The starting design was an antibody Fv set against a pyridoxamine 5'-phosphate oxidase N-terminal domain-containing protein from Bacteroidota, with its light chain (LC) making more of the contact than its heavy chain (HC). All structures and outcomes here were computed, not measured.

Target: MDNKFLFDYIHQHRIAVLSTVNKENKPQSALIGIAISNKLEIIFDTVKYTRKYANLNLHAEVSLVIGWNDETTVQYEGKVRELGTSKEDDEYRQIYYEVYPDGRNRAANWPGLVHFVIEPTWIRYSNFNEPVKIDEVNF

Starting design: VH: EVQLVESGGGLVQPGGSLRLSCSASGFTFGDDSNHWVRQVPGKGLVWISFTAGDGGIPAYADSVRGRFIISRDNAKNTLYLEMNNLRGEDTAVYYCARFAGDDEDWGQGTLVTVSS VL: DIQLTQSPDSLAVSLGERATINCKSSQSLYFFFDQFNLLNWYQQRPGQPPRLLIHWVRERASGVPDRFSGSGFGTDFTLTITSLQAEDVAIYYCQQFLSVTMTFGQGTKLEIK

Co-folded model of the target and the binder:
């Protein structure tokens, strides 16, 4: 399994289940719209007033599930950071806007709209069709 | 202190043009959205247009699309509204507003009167 | 365009009492990913520009007293003012920001009875 395959799989799905941990160490999950970089970094937007935002400021470690059709799935673990104003961070925003063009209008007009990037630490692709195939990448 | 000051309002004949300016101080335009909102005296608020500095495309209310052009000059820290082919219904106080995530700032407004 | 209709158009309420202002949207203001409704409330006192009062239906803006509260979901939203004060005399507007083309309600004038 190579990075091209993972990129194509994740890029095709565009939506993930994000799992975060609150201040009481309890898990909470939410759907997010995602974009992915050539380095398998994930970009998403959210607003400061969500539970996921509060959790991410306490615990940067996250897990995601991406894809659930055709007996296939990706499990993705990584570390999150909030995007700032640097040129590098603007490039991450452009990757996100290519997948979600309305995200430009959200960034301009929604109070408290922020972007995060996730650096992967571990990714697993599972195909449960016979014969079962499970492939992992460590970072 | 953040301040927004509108200027360029006045009396104009139907079919005429005006250019409104909004000078900003106490902050620099960046990724913030900058808006024009108008209010006919004694009536409600009507959103007109916005622009942002991140390469986003300006948006316009249907009533002004094709006649008004929003722009900004970051070097001068100034927002503009070019108003063309003015009609009586464009008579209003025009507010400049800045939406900066958790904060909003509004100017005092400038009056545009379209009358023969 | 998403139309917002406020009720009543005006109301008069005694000092210290409760005022309730309703806003109805022509379509749902619910955003799927963040599970929020994209509605703000503005206050405009006589002779002043508008002021953001509440964002995201129920989140008070900085410096807004807790006697102001908002509620609602989908197409139906409410602004509530408890313990009404003389300084609360104003016109109140709801505003949606789900669409790129933002819209305001027609406004509700609040007076002291």

Numbering is sequential along each chain, and residues without HC or LC belong to the target. In CDR-L1, LC F33 lay on a hydrophobic patch of I15, L31, I32 and G33, while LC D34 formed a salt bridge with K52. LC F31, LC L38, LC W56 and LC F97 surrounded W110. HC S33, HC H35 and HC F50 met the A108 and N109 surface.

With HC F50M/LC F97V included, the binder was predicted to track the starting design closely. In CDR-H2, methionine only grazed A108 and N109, where the ring had packed. In CDR-L3, valine lost the packing against W110 and P111 but kept the backbone hydrogen bond to W110. The starting design remained the parent sequence.

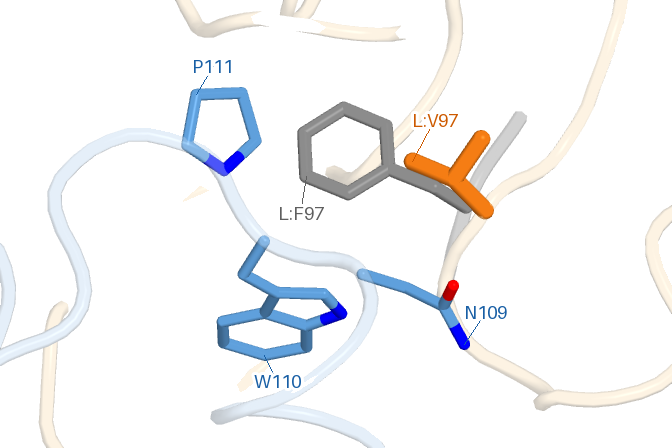
LC F97V near N109, W110 and P111, with the old side chain gray, the new one orange and target residues blue. The close-ups each come from a single predicted structure, whose polar contacts are dashed; the text goes by what most predictions agree on, which may be fewer bonds.

The HC D54I/LC F97G mutant was compared with the parent sequence, and its predicted binding was about equal. The CDR-H2 residue swapped a faint contact with Y97 for one with R104. Glycine still bonded to W110 through its backbone, suggesting the ring was dispensable in this pose, though new contacts from LC H55 and LC E59 to Y49 may have compensated. Neither mutation was kept.

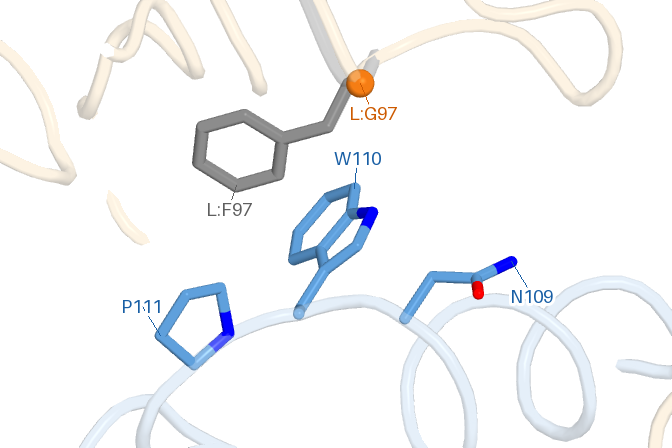
LC F97G near N109, W110 and P111.

HC G55P/LC L38M was expected to weaken binding. The glycine had brushed R104, and the leucine had rested against W110. The mutant could not be placed reliably, so contacts could not explain the loss, although proline may have strained CDR-H2.

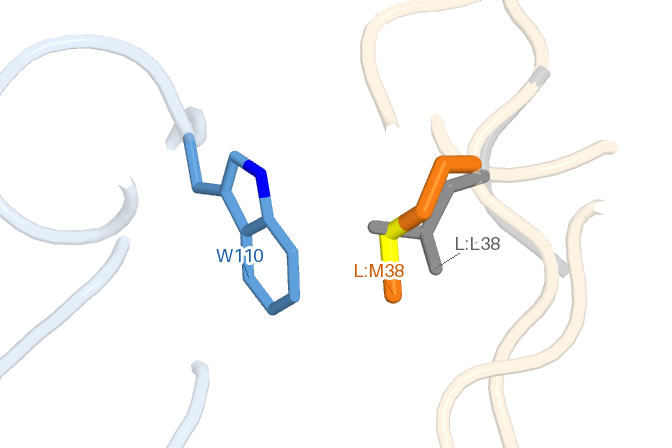
LC L38M beside W110.

With HC D102E/LC F31Y, the binder was predicted to outbind the parent sequence. In CDR-H3, the longer glutamate kept the hydrogen bond to Y49 and also reached G112 and a salt bridge with K48. The CDR-L1 tyrosine stayed on W110 but no longer packed against R106. The added reach plausibly helped, though neither mutation was tested alone. Both were carried forward.

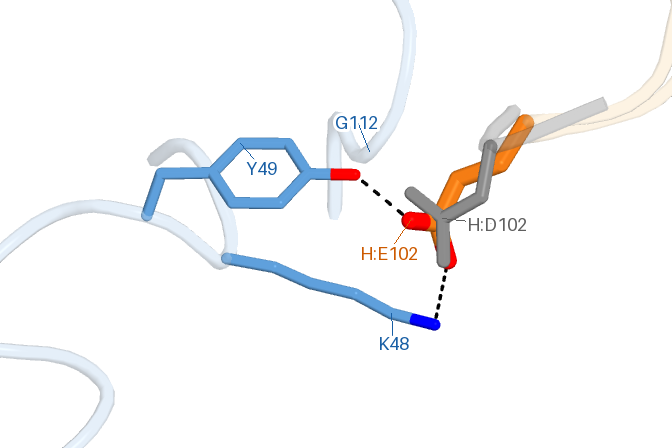
HC D102E with K48, Y49 and G112.

The HC F50L/HC G101Q mutant was judged worse in modelled binding than the new parent sequence. Leucine kept only N109 of the ring's faint contacts with N105, A108 and N109. Glutamine, replacing a glycine that skimmed P111 and G112, hydrogen-bonded to the backbones of G112 and L113, but neighboring HC E102 lost its bond to Y49. Added hydrogen bonds did not guarantee a gain.

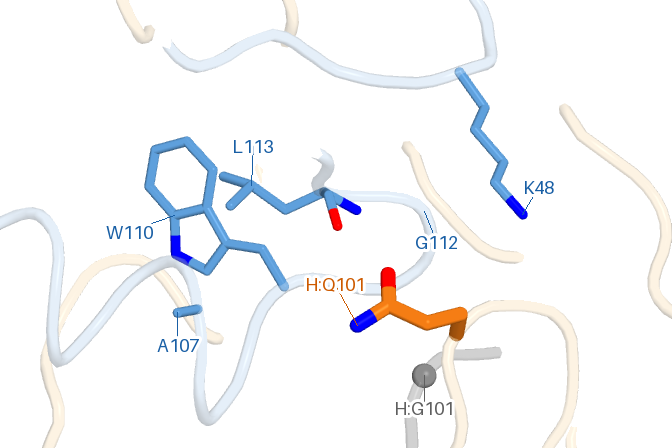
HC G101Q with K48, A107, W110, G112 and L113.

LC L98F/LC V100E was expected to improve binding greatly. LC F98 lightly touched D102, where leucine had made no steady contact, and LC E100 lay against P101, whereas valine had lain against N105. HC F50 now packed against N105 and A108, and LC Y31 gained a hydrogen bond to D45. In this pose the backbones of LC F97, LC S99 and LC T101 all bonded to N105. The modest direct contacts suggested that the benefit came from reseating the wider interface. Both mutations joined the parent sequence.

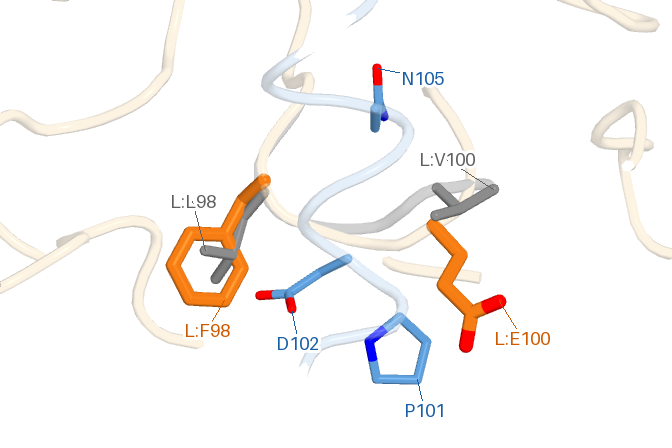
LC L98F/LC V100E with P101, D102 and N105, the old binder overlaid on the new pose.

Carrying LC Y31T/LC F97Y, the binder was predicted to fall far short of the parent sequence. Threonine still touched W110 but lost the hydrogen bonds to D45 and R106 and the packing against R106, probably for lack of reach. LC Y97 reproduced the phenylalanine's contacts, though a cost from its hydroxyl could not be excluded.

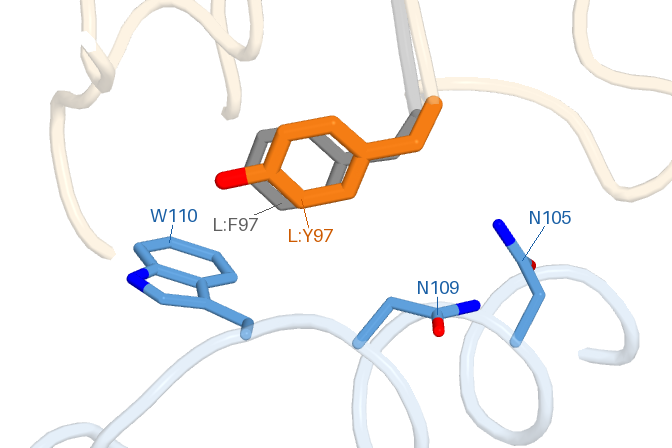
LC F97Y with N105, N109 and W110.

The HC F99Y/LC F33Y mutant came out far worse in computed binding. HC Y99 firmed up a marginal contact with N109. LC Y33 stayed on the hydrophobic patch but lost Y100, which the phenylalanine had by now reached, and LC T101 lost its bond to N105. A hydroxyl may have been costly to bury on so nonpolar a surface.

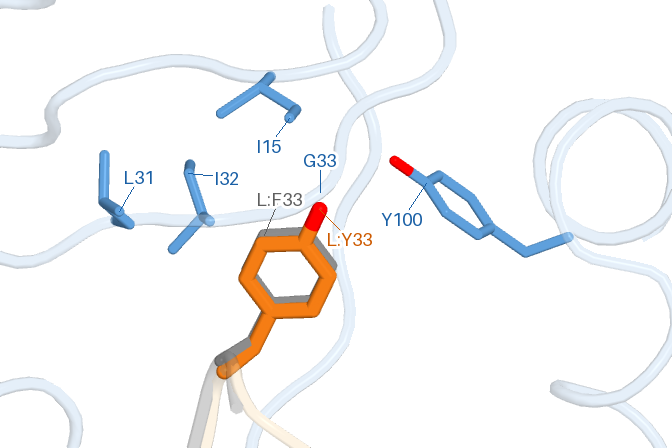
LC F33Y with I15, L31, I32, G33 and Y100.

HC I57Y/LC F33G was expected to weaken binding sharply. Tyrosine settled against R104, which isoleucine had only brushed. Glycine gave up the whole hydrophobic patch and made a backbone hydrogen bond to K52. LC F32 picked up I15 and G33, apparently too little to replace the missing ring.

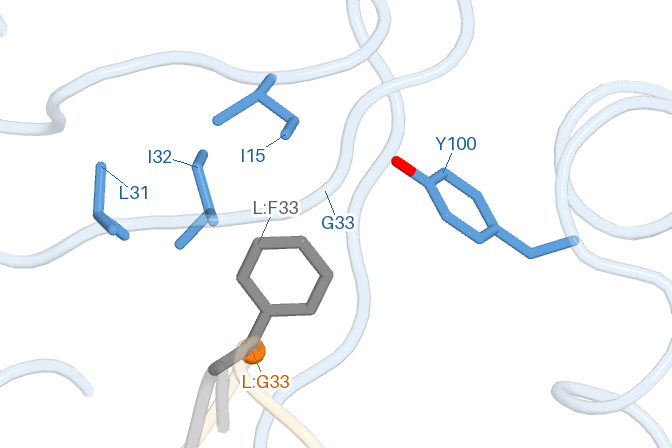
LC F33G with I15, L31, I32, G33 and Y100.

With LC W56V/LC E100T, the binder was predicted to underperform the parent sequence. In CDR-L2, the small valine kept W110 but lost P111, both of which the broad indole had covered. Threonine kept P101 and added D102. Farther away, HC S33 and HC H35 lost their hydrogen bonds to N109, which may also have contributed.

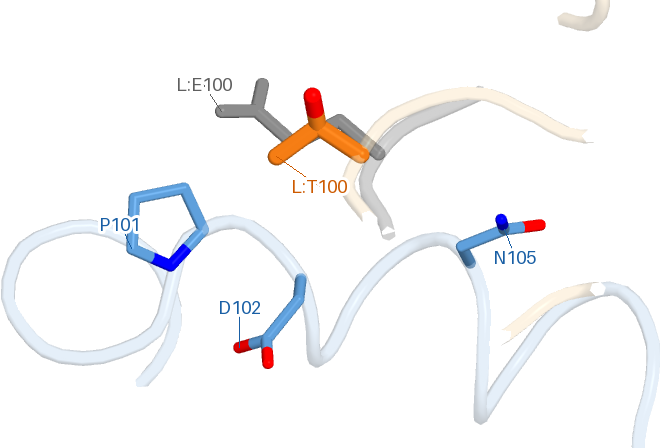
LC E100T with P101, D102 and N105.

The HC F50L/LC F97Y mutant was set against the parent sequence, and its predicted binding was far worse. Leucine traded packing against N105 and A108 for glancing contacts with A108 and N109. Tyrosine kept N109 and W110, but its backbone bond moved from N105 to W110, and LC T101 also let go of N105. A looser hold on that asparagine was a likely cause.

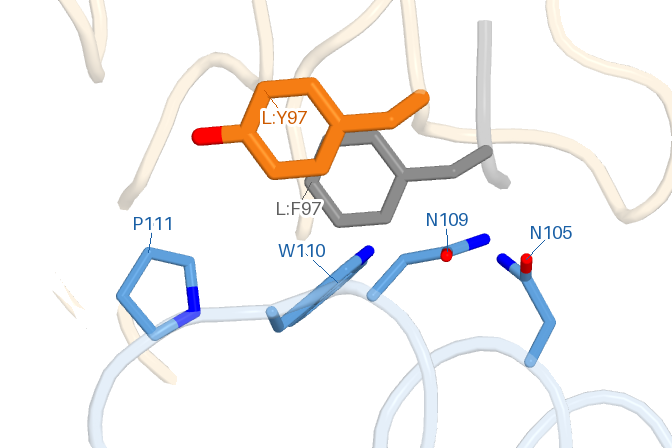
LC F97Y with N105, N109, W110 and P111.

HC G56Y/LC D34F was expected to weaken binding. Tyrosine leaned on R104, which glycine had scarcely reached. Phenylalanine removed a like-charge pairing with D45 and added packing against W110 and L113, but forfeited the K52 salt bridge and a hydrogen bond to T46. LC Y31 also lost its bonds to D45 and R106. This polar network seemed worth more than the added bulk.

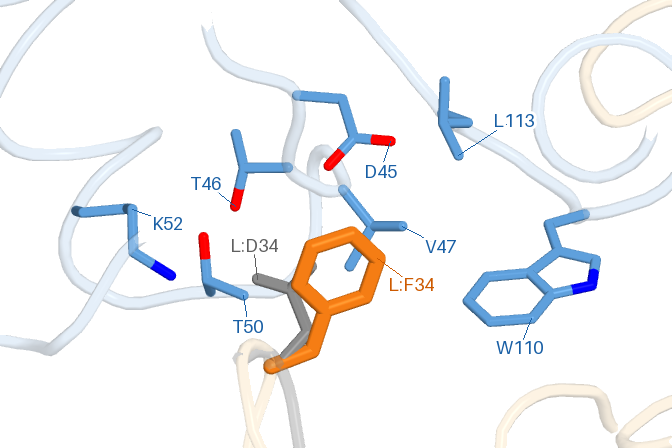
LC D34F with D45, T46, V47, T50, K52, W110 and L113.

With LC F97L/LC S99H, the binder was predicted to trail the parent sequence by a wide margin. Both positions lost their backbone bonds to N105: leucine bonded to W110 instead, while still touching N109, and histidine merely grazed N105. HC F50 also slipped from N105 and A108. The side chains may have mattered by positioning the CDR-L3 backbone.

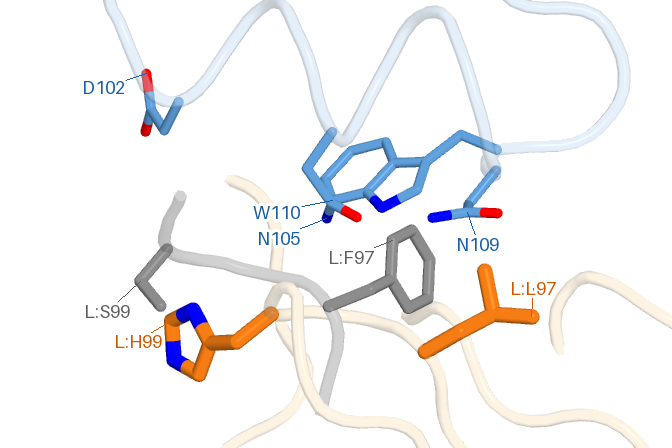
LC F97L/LC S99H with D102, N105, N109 and W110.

The HC F99L/LC Y31F mutant was judged far worse in modelled binding. HC L99, like the ring it replaced, made only faint contact near N109. LC F31 preserved the packing against R106 and W110 but, lacking a hydroxyl, lost the hydrogen bonds to D45 and R106. That implicated the hydroxyl, although the HC mutation could have shared the cost.

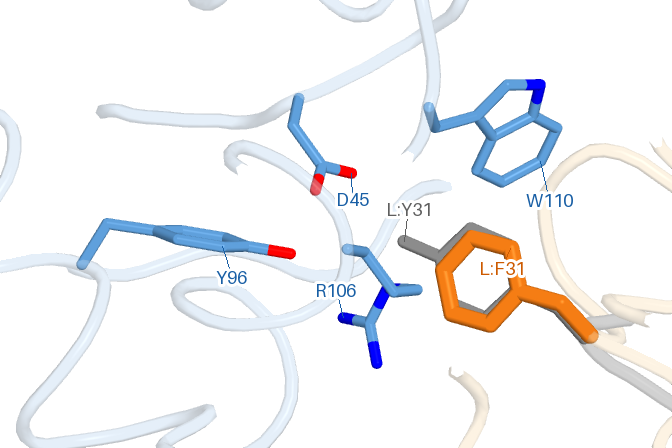
LC Y31F with D45, Y96, R106 and W110.

LC Y31Q/LC S99T was expected to weaken binding severely. Glutamine lay against R106 and W110 yet made neither of tyrosine's hydrogen bonds, suggesting that the polar group needed a long, rigid support. Threonine kept the backbone bond to N105, but HC F50 and LC T101 lost their hold on that residue, and LC E100 left P101.

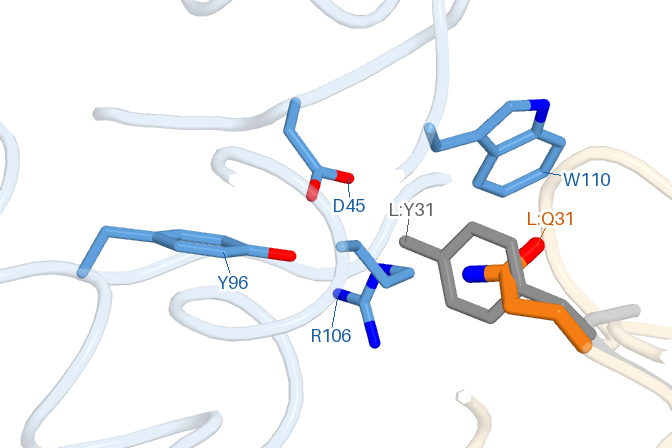
LC Y31Q with D45, Y96, R106 and W110.

With HC S33A/HC I57Y, the binder was predicted to bind far more weakly than the parent sequence. In CDR-H1, alanine still touched A108 but lost serine's hydrogen bonds to the A108 backbone and N109. LC F97 also lost its bond to N105. Tyrosine's added packing against Q94 and R104 apparently could not compensate.

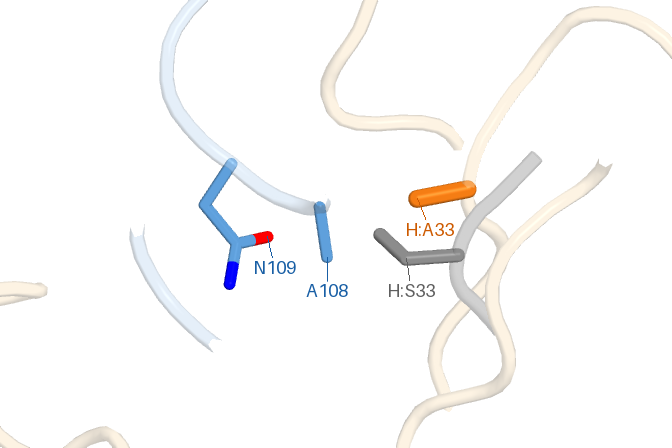
HC S33A with A108 and N109.

The best design overall was HC D102E/LC F31Y/LC L98F/LC V100E, predicted to bind far better than the start, with a confidently modelled interface.

Final design: VH: EVQLVESGGGLVQPGGSLRLSCSASGFTFGDDSNHWVRQVPGKGLVWISFTAGDGGIPAYADSVRGRFIISRDNAKNTLYLEMNNLRGEDTAVYYCARFAGEDEDWGQGTLVTVSS VL: DIQLTQSPDSLAVSLGERATINCKSSQSLYYFFDQFNLLNWYQQRPGQPPRLLIHWVRERASGVPDRFSGSGFGTDFTLTITSLQAEDVAIYYCQQFFSETMTFGQGTKLEIK

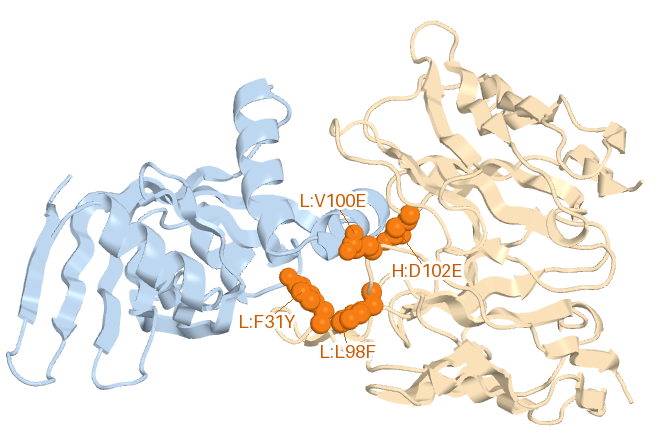
The final complex, with the target pale blue, the binder pale orange and side chains that differ from the start as orange spheres.

Because mutations came in pairs, preferences at single positions remained inferences. The predictions favored a nonpolar ring at LC F33 for the patch around I15 and L31, a tyrosine at LC Y31 to bond with D45 and R106, and a small acid at LC D34 for T46 and K52. They favored aromatics at LC W56 and LC F97 around W110, and hydrogen-bonding side chains at HC S33 and HC H35 for N109. N105 was best held by the HC F50 ring and the CDR-L3 backbone, as seated with LC F98 and LC E100. HC E102 belonged to a favored pair, though its salt bridge did not persist. The predictions disfavored removing the hydroxyl of LC Y31 or HC S33, adding one to LC F33, shrinking the contact aromatics of the final pose, and disturbing the bonds to N105. Extra aromatic bulk near R104 never offset the accompanying loss of an established contact.